A minibinder against streptococcal RimM

The target was the 16S rRNA processing protein RimM from Streptococcus, or possibly one domain of it: MAIIDDLMELYSNGWEASFDYNGQQCWVFPKSVNDIIVVIGEKEYQATSFGELISLEVDETTLIAIMDGLEVQYY

The starting design was a minibinder of 79 residues: SINIRKFLYDHVSRIIDQSPGDPAHGFKRIRVVIFFLLTQRPSEEDLKKLEYFKSKVDSFPESEEGLKEARKILEKVVQ

This is the structural model for those sequences.
């Protein structure tokens, strides 16, 4: 809920986000509405829509599940 | 793997285009992009370009005039 709302604002404005996950620096960078780059440590993922972003699979889980409960910095 | 110069140019250009009404926020976002790219294992050449760009951006006023100067430096750095 809160994470999806925050990601919607990020996506709508093209803003960036970062967070720490298991000691790894991670980023969400919307390059365009059809090209959102997600970096989890040294792994790079791409989403081509908001729907794909919120359902993005990462390391046998999802981006949303990873971000839930983390202190996410939104820019 | 991320193409450092292409990413810098494309993303910072978009930030500059989006920021005339809120230049301080634009500069904050530009600095985030630079910080991100510094963590992406840039080559020695790209590292020098990123550090130069950072130093220039840090020297500009956070204003619409500063954004125009940032665009000029961006154009030079990515060549």
């Amino acid at each position: 809920m809160a994470i999806i709302d925050d990601l919607m604002e990020l996506y709508s404005n093209g803003w960036e986000a970062s967070f720490d996950y298991n000691g790894q620096q991670c980023w969400v960078f919307p390059k365009s509405v059809n090209d959102i780059i997600v970096v989890i440590g040294e792994k790079e993922y791409q989403a081509t829509s908001f729907g794909e972003l919120i359902s993005l699979e990462v390391d046998e889980t999802t981006l949303i599940a990873i971000m839930d409960g983390l202190e996410v910095q939104y820019y | 793997s991320i193409n450092i110069r292409k990413f810098l140019y494309d993303h910072v250009s978009r930030i500059i285009d989006q920021s005339p009404g809120d230049p301080a926020h634009g500069f904050k976002r530009i600095r985030v992009v630079i910080f991100f790219l510094l963590t992406q294992r840039p080559s020695e050449e790209d590292l020098k370009k990123l550090e130069y760009f950072k130093s220039k951006v840090d020297s500009f006023p956070e204003s619409e005039e500063g954004l125009k100067e940032a665009r000029k430096i961006l154009e030079k750095v990515v060549q």

The site centred on the target's strand residues Trp27, Phe29 and Val39, with Trp15 and Tyr75 in loops nearby. Charged side chains bordered this hydrophobic surface: Glu16, Lys31, Glu42 and Glu44. The binder approached with two helices, the first passing the target's Phe29 and Lys31 and the second lying across the aromatic rings. All structures and changes in binding described here came from computation, not experiment.

Each step was compared with the baseline, the best design up to that point. The first replacement, F36K, made the modelled interaction much weaker. On the binder's second helix, Phe36 had rested against the target's Trp27, Phe29 and Val39. With lysine there, no reliable bound arrangement emerged, probably because a charged chain was a poor substitute for a ring on so nonpolar a surface.

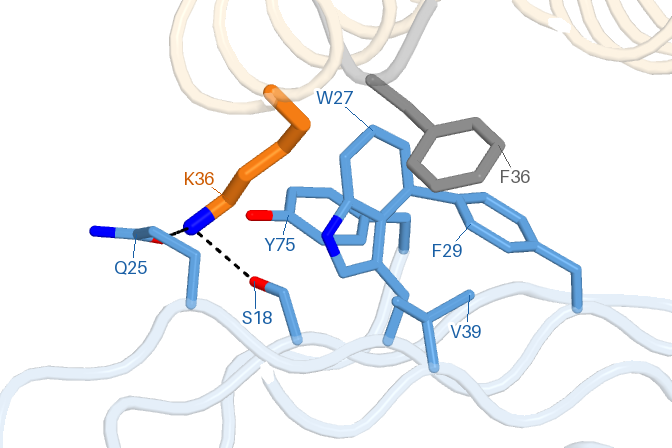
F36K is shown near target Trp27, Phe29 and Val39, with the old side chain in gray, the new one in orange and target residues in blue. Only one of the repeated predictions is pictured each time, with dashes for its possible hydrogen bonds; the text counts only contacts that most of the models share.

The R41N variant was expected to be a weaker binder. Arg41, in a binder loop, had formed a salt bridge with the target's Glu42. The variant's placement was uncertain, but a short, neutral asparagine could not have supplied that charge pairing.

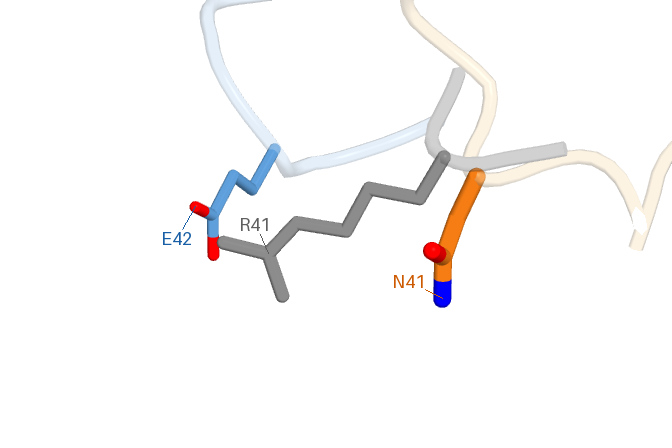
R41N is shown beside target Glu42.

With R29W, the predicted interaction weakened sharply. The binder's Arg29 had paired with the target's Glu16, donated a hydrogen bond to the backbone of Gly14 and lain against Trp15 and Tyr75. No dependable complex was obtained with tryptophan, which suggested that an aromatic surface could not make up for those polar bonds.

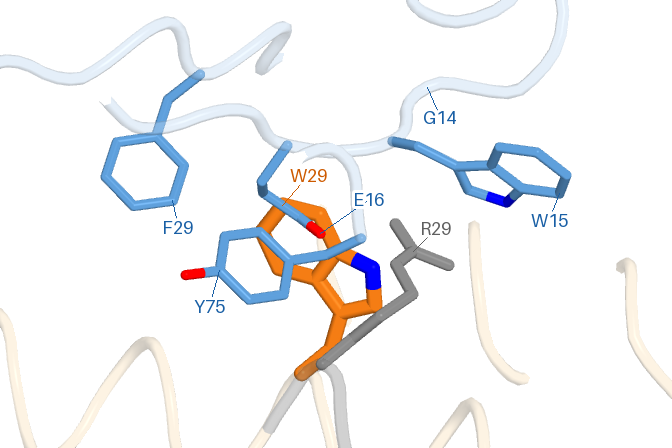
R29W is overlaid on the earlier design's pose, among target Gly14, Trp15, Glu16 and Tyr75.

The replacement Q40R strengthened the modelled interaction and entered the baseline. The binder's loop residue Gln40 had only grazed the target's Val39, whereas arginine formed a hydrogen bond to the backbone of target Gly41. Its greater reach probably helped, and its charge may have suited the acidic Glu42 and Glu44 close by.

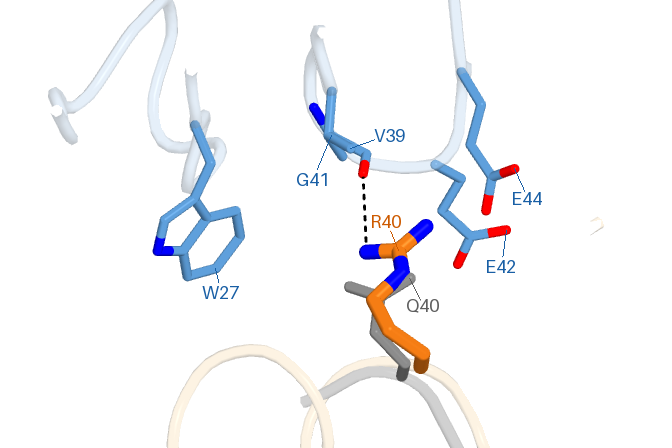
Q40R is shown with target Val39, Gly41, Glu42 and Glu44.

Next came V32R, and the predicted binding grew weaker. Val32, on the binder's second helix, had touched the target's Phe29 and Tyr75. Arginine made hydrogen bonds to target Ser18 and Tyr75 and lay against Trp27 and Tyr75, but it left Phe29, and the binder's His25 lost its bond to the Tyr75 backbone. The new bonds apparently did not repay those losses.

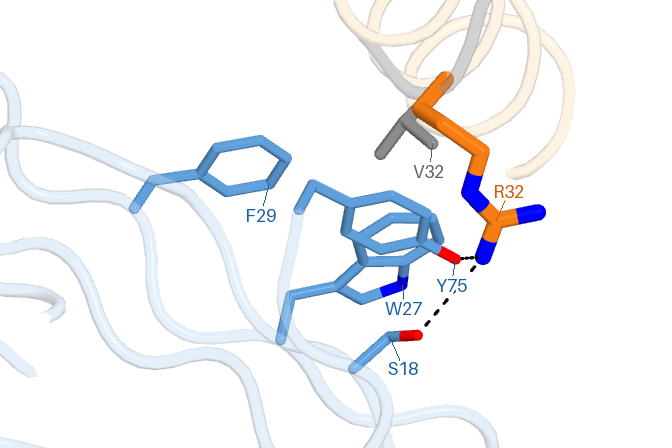
V32R is shown among target Ser18, Trp27, Phe29 and Tyr75.

R29L was expected to give a much weaker binder. Leucine could reproduce neither arginine's salt bridge to target Glu16 nor its hydrogen bond to Gly14, and the variant could not be placed with confidence. As with tryptophan, hydrophobic bulk seemed ill suited to this position.

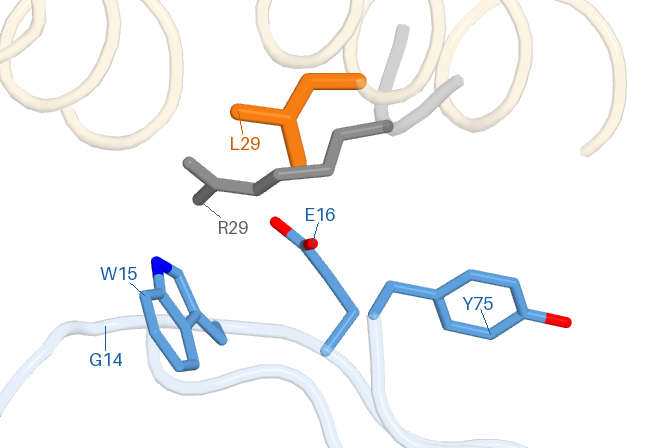
R29L is overlaid on the earlier design's pose, beside target Gly14, Trp15, Glu16 and Tyr75.

After H25F, the modelled interaction was far weaker. His25, on the binder's second helix, had contacted the target's Trp15 and Tyr75 while hydrogen bonding to the Tyr75 backbone. Phenylalanine still met both residues but had no donor for that bond, and the binder's Val32 also parted from target Phe29. Ring contact alone appeared insufficient.

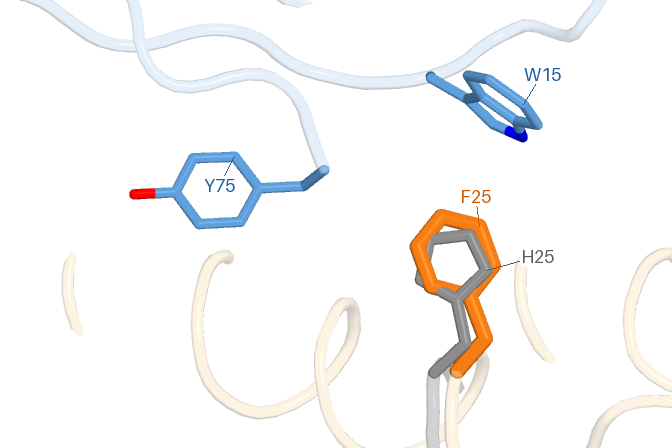
H25F is shown with target Trp15 and Tyr75.

At the same position, H25R made the predicted interaction stronger and was carried forward with Q40R. Arginine gave up close packing against target Tyr75 but kept both the hydrogen bond to its backbone and the contact with Trp15. Because Tyr75 ended the target chain as modelled, a positive donor may have been especially suitable there.

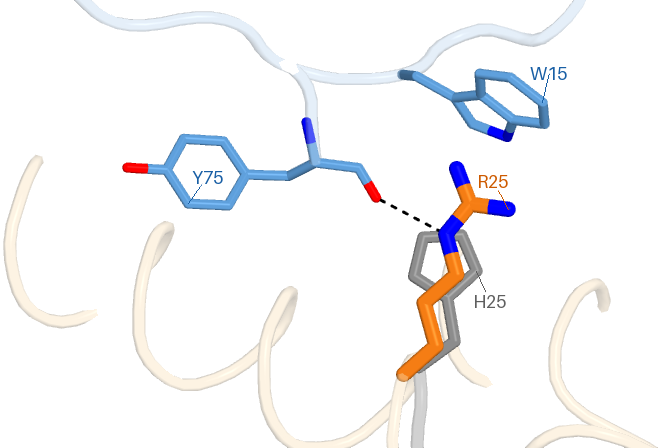
H25R is shown with target Trp15 and Tyr75.

A double replacement, H11M and F35K, was expected to produce a much stronger binder, and both changes joined the baseline. On the binder's first helix, His11 had hydrogen bonded to target Glu16; the flexible, nonpolar methionine instead fitted against Glu16, Phe29 and Lys31. On the second helix, Phe35 had leaned on target Trp27, while lysine merely brushed Gln25. Elsewhere, the binder's Asp10 gained a salt bridge to target Lys31 and its Arg29 settled against Glu16, although its Lys6 came near the like charge of Lys31 and its Val32 left Trp27. Better seating of the first helix was a plausible explanation, but neither replacement was tested alone.

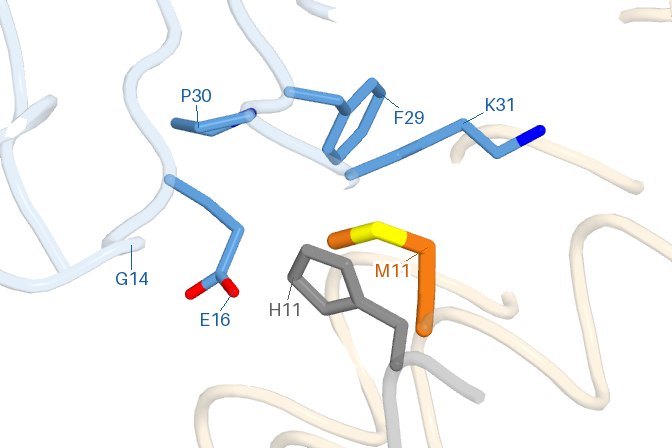
H11M is shown among target Glu16, Phe29 and Lys31.

Together, S1M and F7K greatly weakened the modelled interaction. The binder's Ser1 had only skimmed target Glu44, and methionine found no lasting contact. Phe7, on the first helix, had covered target Phe29 and Lys31; lysine reached Glu44 for a salt bridge but put positive charge beside Lys31. The binder's Asp10 lost its bridge and Met11 left target Glu16. These costs presumably outweighed the withdrawal of binder Lys6 from Lys31 and the new contacts of Val32 and Lys35 with target Trp27, though the two replacements were not separated.

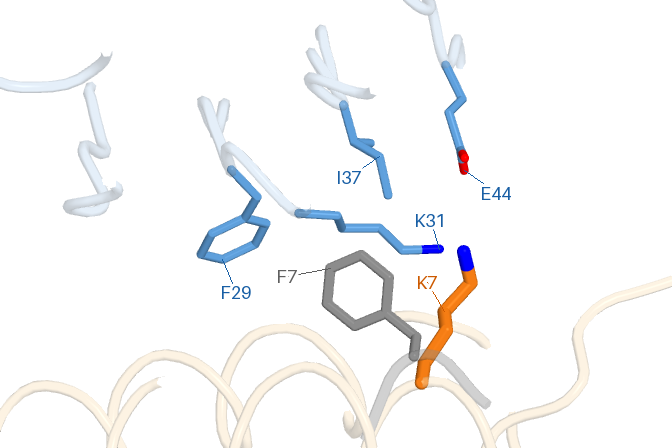
F7K is shown with target Phe29, Lys31, Ile37 and Glu44.

The R25K step gave weaker predicted binding. Lysine retained the charge but scarcely reached the target's Trp15 and Tyr75, and the backbone hydrogen bond disappeared. Arginine's longer reach and flat, hydrogen-bonding end therefore seemed to matter beyond its charge.

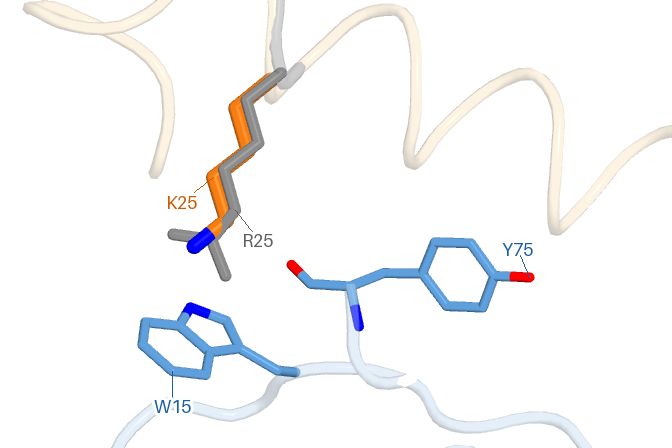
R25K is shown beside target Trp15 and Tyr75.

D10Q left the modelled interaction essentially unchanged, and the baseline kept Asp10. On the binder's first helix, the salt bridge to target Lys31 became a neutral hydrogen bond, while binder Lys6 no longer sat close to that lysine. Reduced attraction and reduced repulsion may have roughly cancelled.

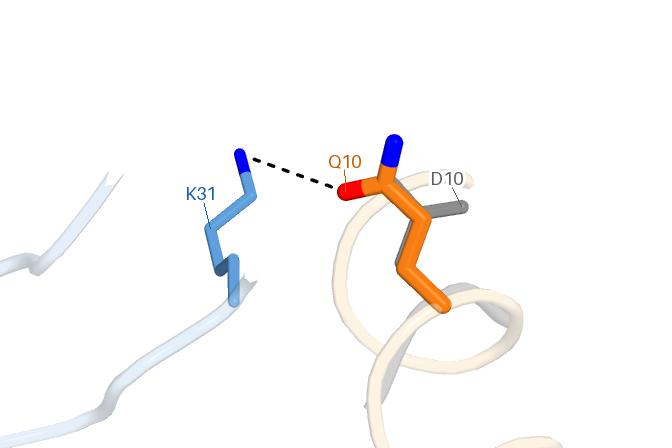
D10Q is shown beside target Lys31.

Combining R25M with R40L was expected to yield a far weaker binder. Met25 lost arginine's contact with target Trp15 and its bond to the Tyr75 backbone. Arg40 had by now engaged both the backbone of target Gly41 and the charge of Glu44, whereas leucine had no stable partner. The binder's Val32 also left target Phe29. Losing polar attachments at both ends of the second helix probably explained the result, in unknown proportions.

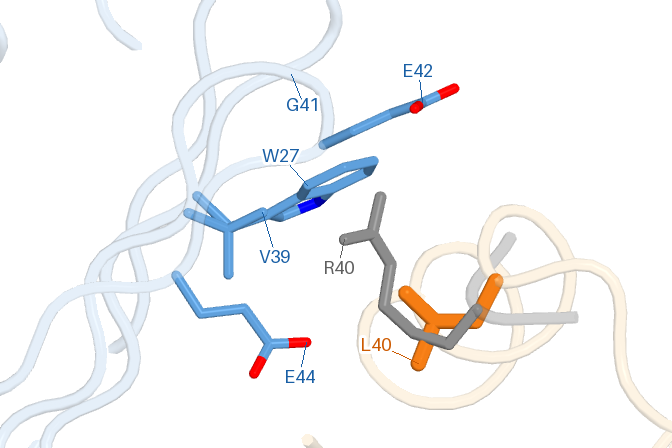
R40L is shown with target Val39, Gly41, Glu42 and Glu44.

With F7P, the predicted interaction became much weaker. Proline preserved neither of the binder ring's contacts with target Phe29 and Lys31 and, lacking a backbone amide hydrogen, may have disturbed the first helix. The binder's Ile2 lost its packing against target Glu44, as did Met11 and Arg29 against Glu16. New contacts from binder Val33, Lys35 and Arg40 to target Phe29, Trp27 and Val39, respectively, did not compensate.

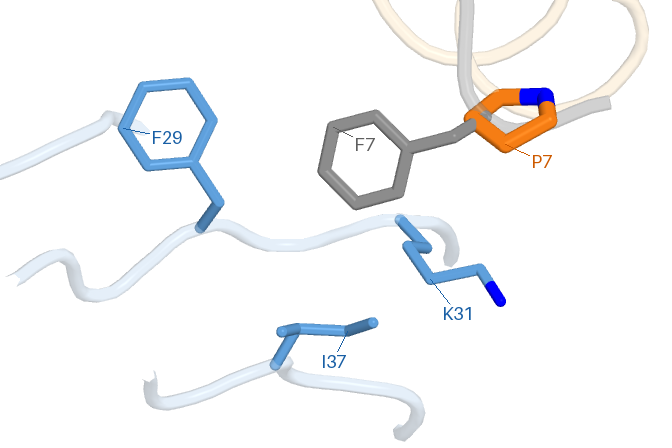
F7P is shown with target Phe29, Lys31 and Ile37.

The pair R25H and R29A weakened the modelled interaction. Histidine kept the bond to the target's Tyr75 backbone but rested on Tyr75 instead of Trp15. Alanine was too short and nonpolar to maintain the bonds to target Gly14 and Glu16. The binder's Gln18 also lost its hydrogen bond to target Asn13, its Arg14 shifted its packing from Gly14 to Lys31, and contacts around target Trp27 were rearranged. Since histidine had earlier fared less well than arginine at position 25, both replacements may have contributed.

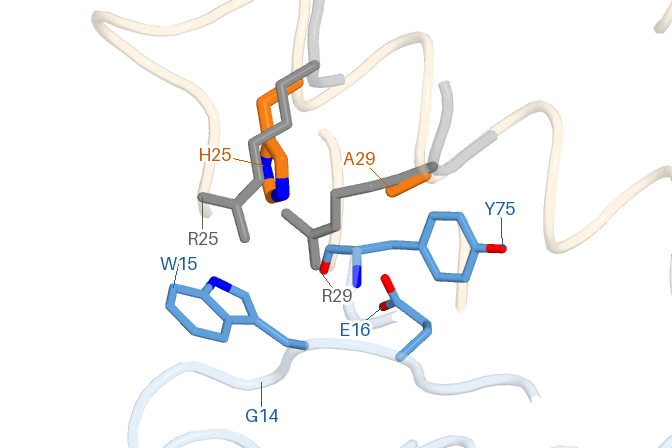
R25H and R29A are shown among target Gly14, Trp15, Glu16 and Tyr75.

V32Y with F36L was expected to make a much weaker binder. The binder's Val32 and Phe36 had together covered the target's Trp27, Phe29, Val39 and Tyr75. Enlarging one and shrinking the other may have spoiled the fit, but without a trustworthy bound structure the contacts could not identify the cause.

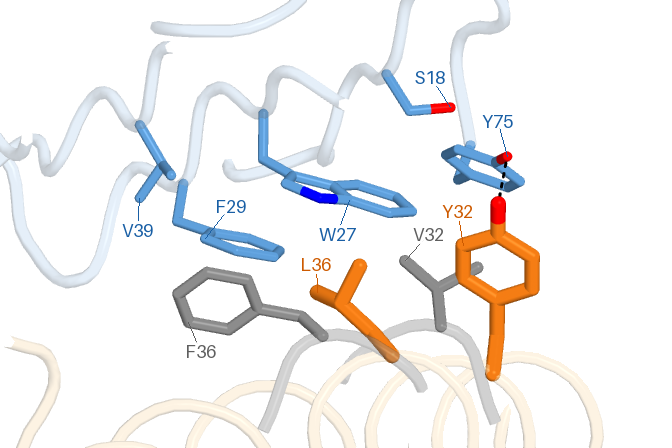
V32Y and F36L are shown over target Trp27, Phe29, Val39 and Tyr75.

The best design carried H11M, H25R, F35K and Q40R. Its interface was modelled with confidence, and it was expected to be a much stronger binder than the starting design. Its sequence was: SINIRKFLYDMVSRIIDQSPGDPARGFKRIRVVIKFLLTRRPSEEDLKKLEYFKSKVDSFPESEEGLKEARKILEKVVQ

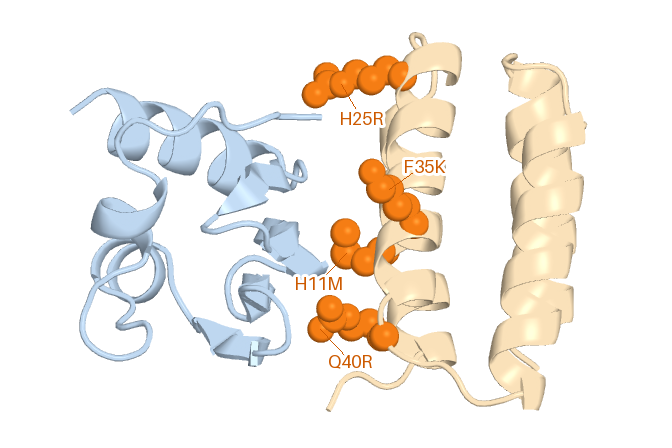
The whole final complex is shown with the target in pale blue, the binder in pale orange and side chains that differ from the start as orange spheres.

The predictions favored a binder with a closely fitted nonpolar centre: Phe7, Met11, Val32 and Phe36 gathered around the target's Phe29, with Phe36 extending to Trp27 and Val39. Met11 was favored in company with Lys35, so a ring at position 35 appeared dispensable. Around that centre they favored arginines, at binder position 25 for the target's Trp15 and Tyr75 backbone, at 29 for Gly14 and Glu16, at 40 for Gly41 and Glu44, and at 41 for Glu42. Position 10 accepted either aspartate or glutamine opposite target Lys31. The predictions argued against positive charge at binder positions 32 and 36, and probably 7, against proline at 7, and against exchanging the bordering arginines for shorter or hydrophobic side chains that could not keep their polar bonds.